# Antibody Fv variants against a Pseudomonas Rop-like protein

Target, a Rop-like protein from Pseudomonas (possibly a single domain of it): MSLKSPTPNALAINEELLHLIQATAKAQTAWMTTVNHLEAACDDVWLARMWEVENLENQYRACQDHLFSYLKKTINL

Starting Fv: VH: QVQLVQSGAEVKKPGASVKVSCKAFGYTFITSSTHWVRQAPGQGLEWVGWIKISINMTNYAQKFQGRVTMTRDTSISTAYMELSRLRSDDTAVYYCARQRSQLSPLDIWGQGTMVTVSS VL: DIQMTQSPSSVSASVGDRVTIACRASESISKSVNWYQQRPGKAPQLLIYAASNLQSGVPSRFSGSGSGTDFTLTINSLQPEDFATYYCQQYHEMRHTFGGGTKLEIK

The site is mostly helical. It has a hydrophobic surface (W31, M32, V35, L38, W46, L47, M50, W51), charged residues (E39, E54, E57, R61) and an acidic loop running from A41 to D44. Binder residues are marked HC (heavy chain) or LC (light chain), and unmarked residues belong to the target. Numbering is sequential along each chain.

All structures and binding effects described here are computed, not measured.

## Step 1: HC K52R, HC L103V and LC Y91F

The predicted binding outcome for HC K52R, HC L103V and LC Y91F, compared with the starting design, is a loss.

HC K52, in CDR-H2, lies against M50 and E54 and forms salt bridges with E54 and E57. HC L103, in CDR-H3, rests on L47 and W51, while LC Y91, in CDR-L3, only grazes W46 and L47. Although each replacement is conservative, the variant has no reliable pose, and the loss cannot be assigned to any one of them.

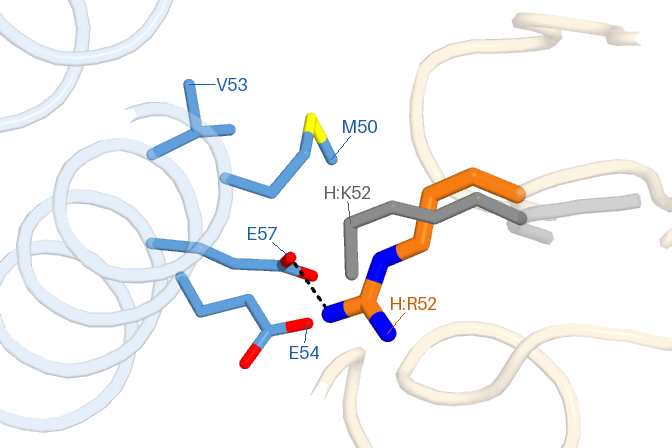
HC K52R with target M50, V53, E54 and E57; close-ups show the old side chain in gray, the new one in orange and target residues in blue. The close-ups each come from a single predicted structure, whose polar contacts are dashed; a bond that most other predictions lack is treated as absent in the text.

## Step 2: HC L103W

HC L103W has an unfavorable predicted effect on binding.

Leucine here meets L47 and W51. Tryptophan could also suit such nonpolar partners, but this variant cannot be placed on the target with confidence. Its fused rings may be too bulky for the space.

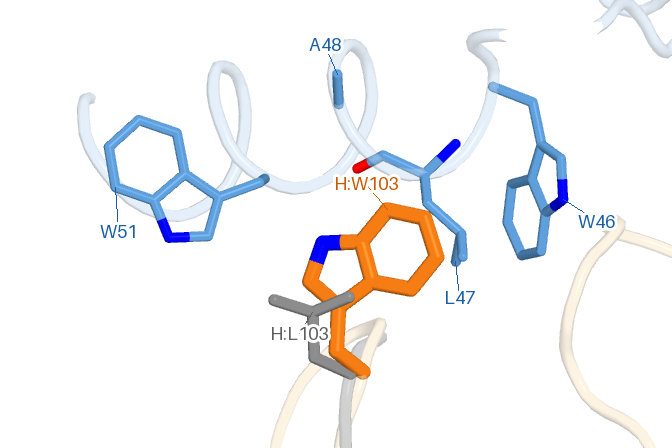
HC L103W laid onto the earlier design's pose, with target W46, L47, A48 and W51.

## Step 3: HC Q102K, LC H92Y and LC M94I

Put simply, HC Q102K, LC H92Y and LC M94I are predicted to make the binder stick less tightly.

HC Q102, in CDR-H3, contacts M50 and E54 and makes a backbone hydrogen bond to E54. In CDR-L3, LC H92 makes a backbone hydrogen bond to W46, and LC M94 leans on A40 and W46. The variant's pose is uncertain, so the contacts do not show which replacement is responsible.

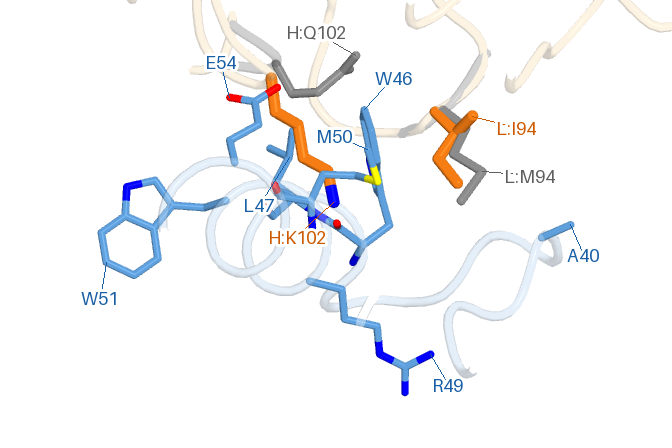
HC Q102K and LC M94I laid onto the earlier design's pose, with target residues including A40, W46, M50 and E54.

## Step 4: HC I30Q, LC Y91I and LC H92I

Against the starting design, still the best so far, the computed outcome for HC I30Q, LC Y91I and LC H92I is a loss.

HC I30, in CDR-H1, sits against R61, and glutamine makes that position more polar. Both light-chain replacements exchange a ring for a branched side chain near W46. No dependable pose emerges, leaving the cause open.

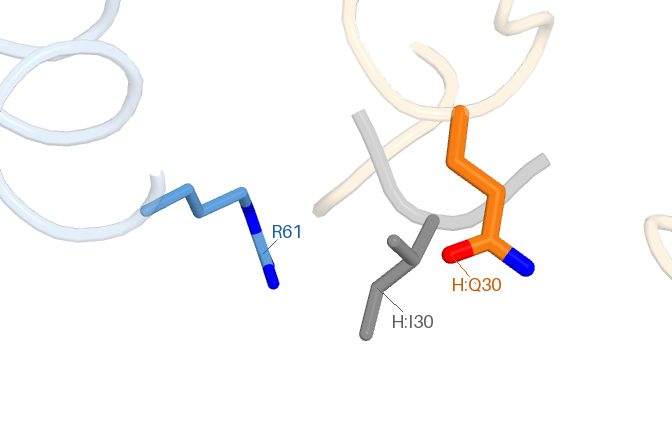
HC I30Q with target R61.

## Step 5: HC Q102V

The predicted effect of HC Q102V on binding is strongly favorable.

Valine keeps glutamine's contacts with M50 and E54, including the backbone hydrogen bond, and adds W51. Elsewhere, HC W50 comes to rest on W46, while LC H92 loses its hydrogen bond to that residue. A compact nonpolar side chain probably suits the M50 and W51 surface better than a flexible amide does. HC Q102V is carried forward.

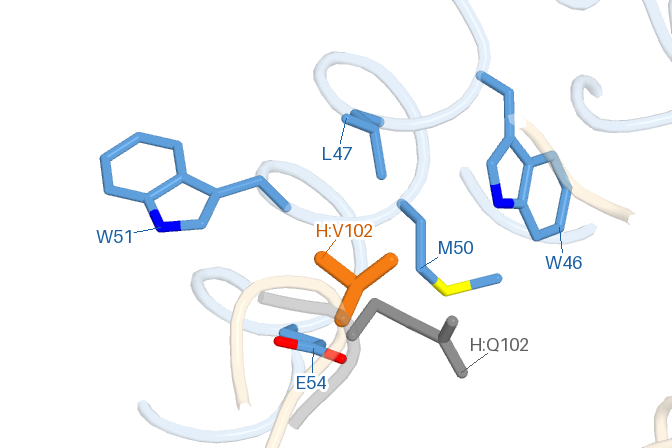
HC Q102V with target W46, L47, M50, W51 and E54.

## Step 6: HC I55E

HC I55E is predicted to make the binder stick far less tightly than the best design so far.

This CDR-H2 isoleucine lies on W31 and V35. With glutamate there is no trustworthy pose. A likely reason is that a carboxylate must shed water to sit on this hydrophobic patch and gets little in return.

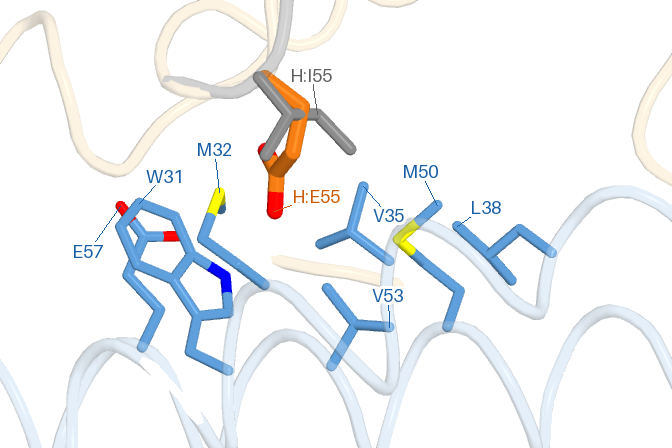
HC I55E laid onto the earlier design's pose, with target residues including W31, V35, L38 and E57.

## Step 7: HC I55N, HC M57F and HC L103I

The modelled outcome for HC I55N, HC M57F and HC L103I, relative to the best design so far, is a large loss.

Beforehand, HC I55 covers W31 and V35, HC M57 in the same loop meets L38 and W46, and HC L103 meets L47 and W51. The new contacts cannot be read with confidence. Polar asparagine may fit the W31 patch poorly, but either change of hydrophobic shape could also contribute.

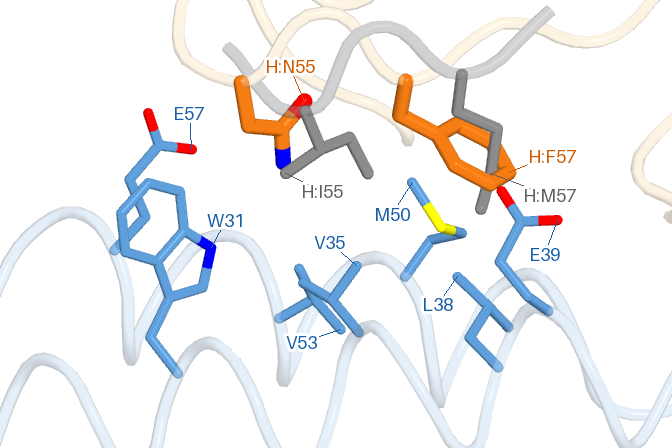
HC I55N and HC M57F with target residues including W31, V35, L38 and M50.

## Step 8: HC I30E, LC Y91E and LC M94D

Together, HC I30E, LC Y91E and LC M94D are strongly unfavorable for predicted binding.

The replacements remove side chains that touch R61 (HC I30), skim L47 (LC Y91) and rest on W46 (LC M94). The variant's placement is unresolved. Glutamate could in principle pair with R61, but the light-chain acids would lie near hydrophobic residues and the acidic loop, which may be costly.

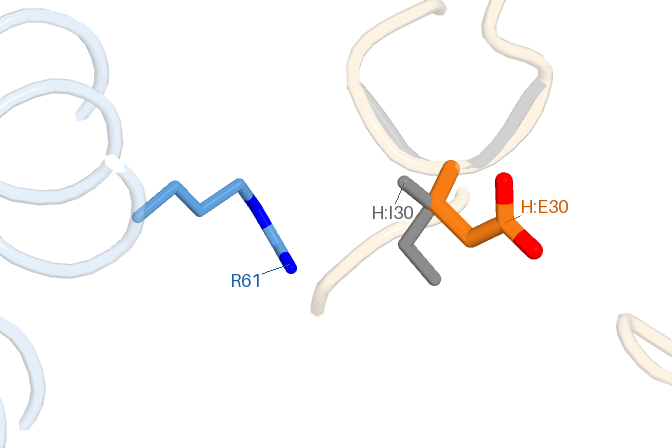
HC I30E laid onto the earlier design's pose, with target R61.

## Step 9: HC S101P

In short, HC S101P is expected to make the binder hold the target much less tightly.

Serine and proline both make only glancing contact with E54, so the contacts do not explain the result. Proline restricts the backbone and removes its amide hydrogen, which might disturb CDR-H3 right beside HC V102.

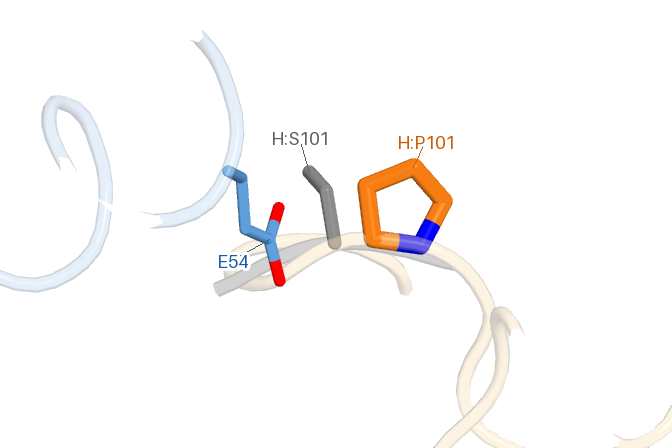
HC S101P with target E54.

## Step 10: LC M94R

With the best design so far as the comparison, the predicted outcome for LC M94R is a gain.

Arginine preserves methionine's contact with W46 and adds a hydrogen bond to the A41 backbone and a salt bridge with D43. Its long aliphatic stem and positive tip appear well matched to a spot where a tryptophan borders an acidic loop. LC M94R is carried forward alongside HC Q102V.

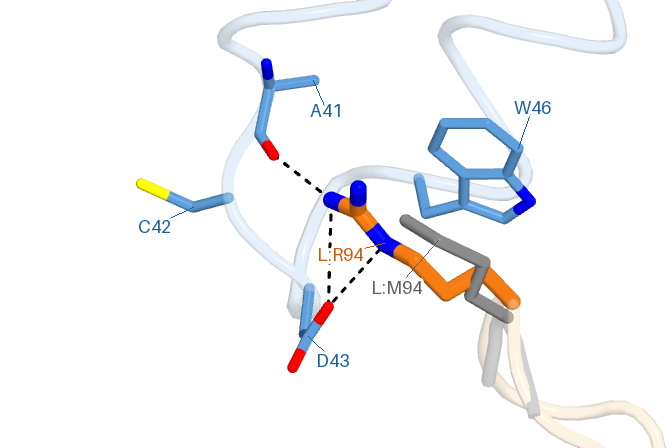
LC M94R with target A41, C42, D43 and W46.

## Step 11: HC S101V

The computed effect of HC S101V on binding is strongly unfavorable.

Valine, like serine, hardly reaches E54. The visible change is at HC K52, which loses both its packing and its salt bridge with E54. A branched nonpolar residue at HC 101 may shift the loops enough to disrupt that pairing.

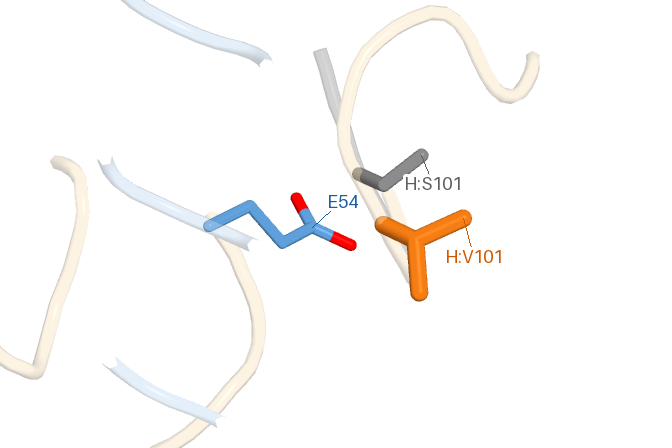
HC S101V with target E54.

## Step 12: HC L103F, LC S32Y and LC H92K

Put simply, HC L103F, LC S32Y and LC H92K are predicted to make the binder stick more tightly.

HC F103 retains leucine's contacts with L47 and W51. In CDR-L1, LC Y32 packs against L47, which serine only brushed. LC K92 stays at the fringe of L47 and now just reaches D43 and D44, without a salt bridge. HC V102 also gains contact with L47, and LC E93 with D43.

Fuller coverage of L47 is a plausible explanation, although no replacement is tested alone. All three are carried forward.

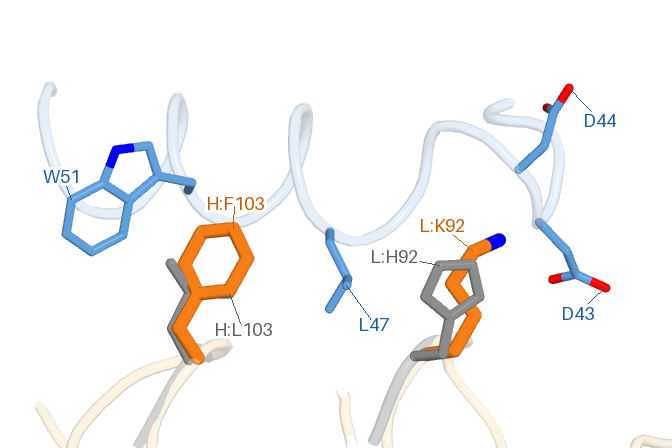
HC L103F and LC H92K with target D43, D44, L47 and W51.

## Step 13: HC I55M

Set against the best design so far, the predicted outcome for HC I55M is a large loss.

Methionine contacts N36 instead of W31 and V35, and neighboring HC S54 also loses contact with W31. Hydrophobic character alone seems insufficient here: a flexible, unbranched side chain may fail to hold CDR-H2 on the patch.

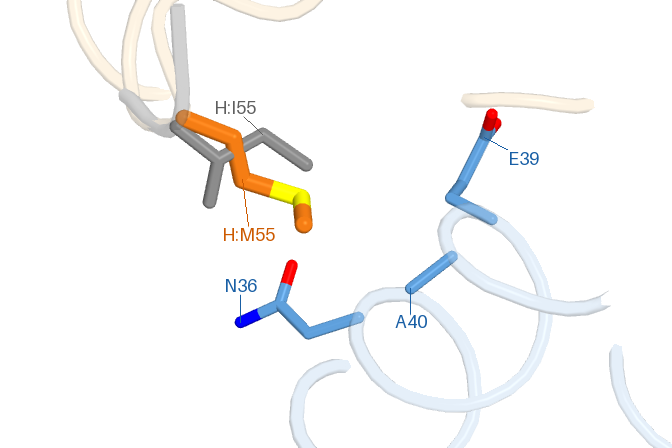
HC I55M, with the old binder laid onto the new pose, and target N36, E39 and A40.

## Step 14: HC S101D

HC S101D is roughly neutral for predicted binding.

Serine lies at the edge of W51 and E54. Aspartate packs against W51 but brings its negative charge close to E54, and these effects may cancel. The best design so far keeps serine.

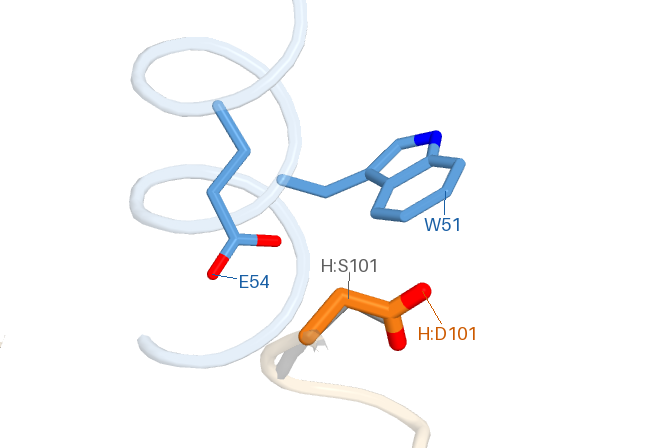
HC S101D with target W51 and E54.

## Step 15: HC I55F

With HC I55F, the binder is expected to stick about as tightly as before.

Phenylalanine keeps W31 and V35 and extends to L38, M50 and V53, while HC K52 loses its contact with M50. The ring's wider reach may be offset by that loss. Isoleucine is retained.

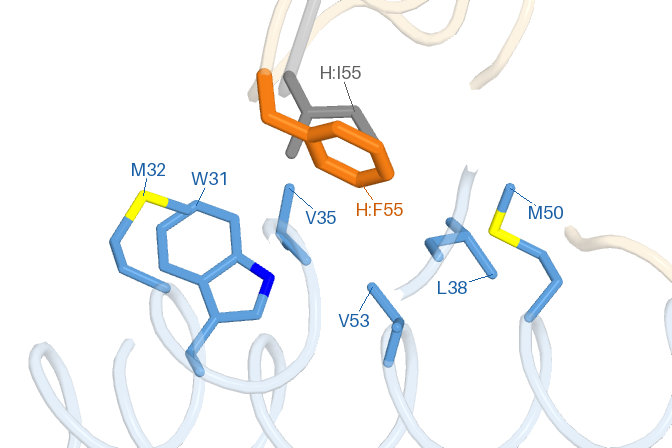
HC I55F with target W31, M32, V35, L38, M50 and V53.

## The resulting design

The best design overall comes from step 12 and ranks far above the start in predicted binding. It carries HC Q102V, HC L103F, LC S32Y, LC H92K and LC M94R, and its interface is modelled with confidence.

Final Fv: VH: QVQLVQSGAEVKKPGASVKVSCKAFGYTFITSSTHWVRQAPGQGLEWVGWIKISINMTNYAQKFQGRVTMTRDTSISTAYMELSRLRSDDTAVYYCARQRSVFSPLDIWGQGTMVTVSS VL: DIQMTQSPSSVSASVGDRVTIACRASESISKYVNWYQQRPGKAPQLLIYAASNLQSGVPSRFSGSGSGTDFTLTINSLQPEDFATYYCQQYKERRHTFGGGTKLEIK

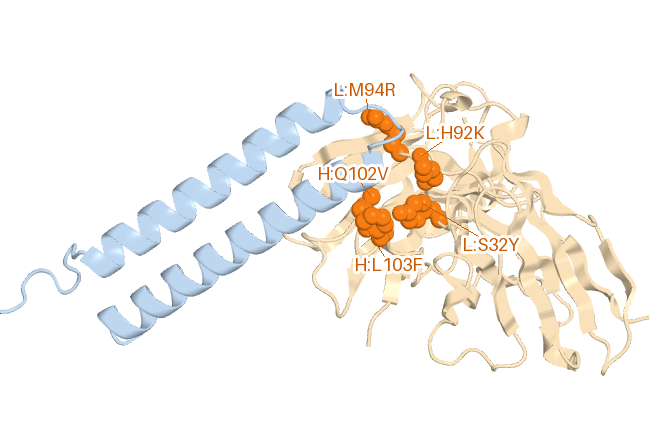
The whole final complex, with the target in pale blue, the binder in pale orange and side chains that differ from the start as orange spheres.

## What this target wants from a binder

The predictions favor nonpolar coverage of L47, M50 and W51. Compact valine at HC 102 has the clearest support, while HC F103 and LC Y32 are supported only as a group with LC K92. On the W31 and V35 patch, HC 55 does best with a hydrophobic side chain of firm shape, either isoleucine or phenylalanine.

Around this core, the predictions favor positive charges facing the target's acids: arginine at LC 94 bridges to D43 while covering W46, and lysine at HC 52 pairs with E54. HC I30 and HC T31 on R61, HC W50 on W46, HC S54 on W31 and E57, and HC M57 on L38 add further modelled contacts.

The replacements to avoid, by these predictions, are glutamate or methionine at HC 55, tryptophan at HC 103, and proline or valine at HC 101, where small polar serine and aspartate are both tolerated. Asparagine at HC 55 and acids at HC 30, LC 91 and LC 94 are also suspect, though they are tested only in combination.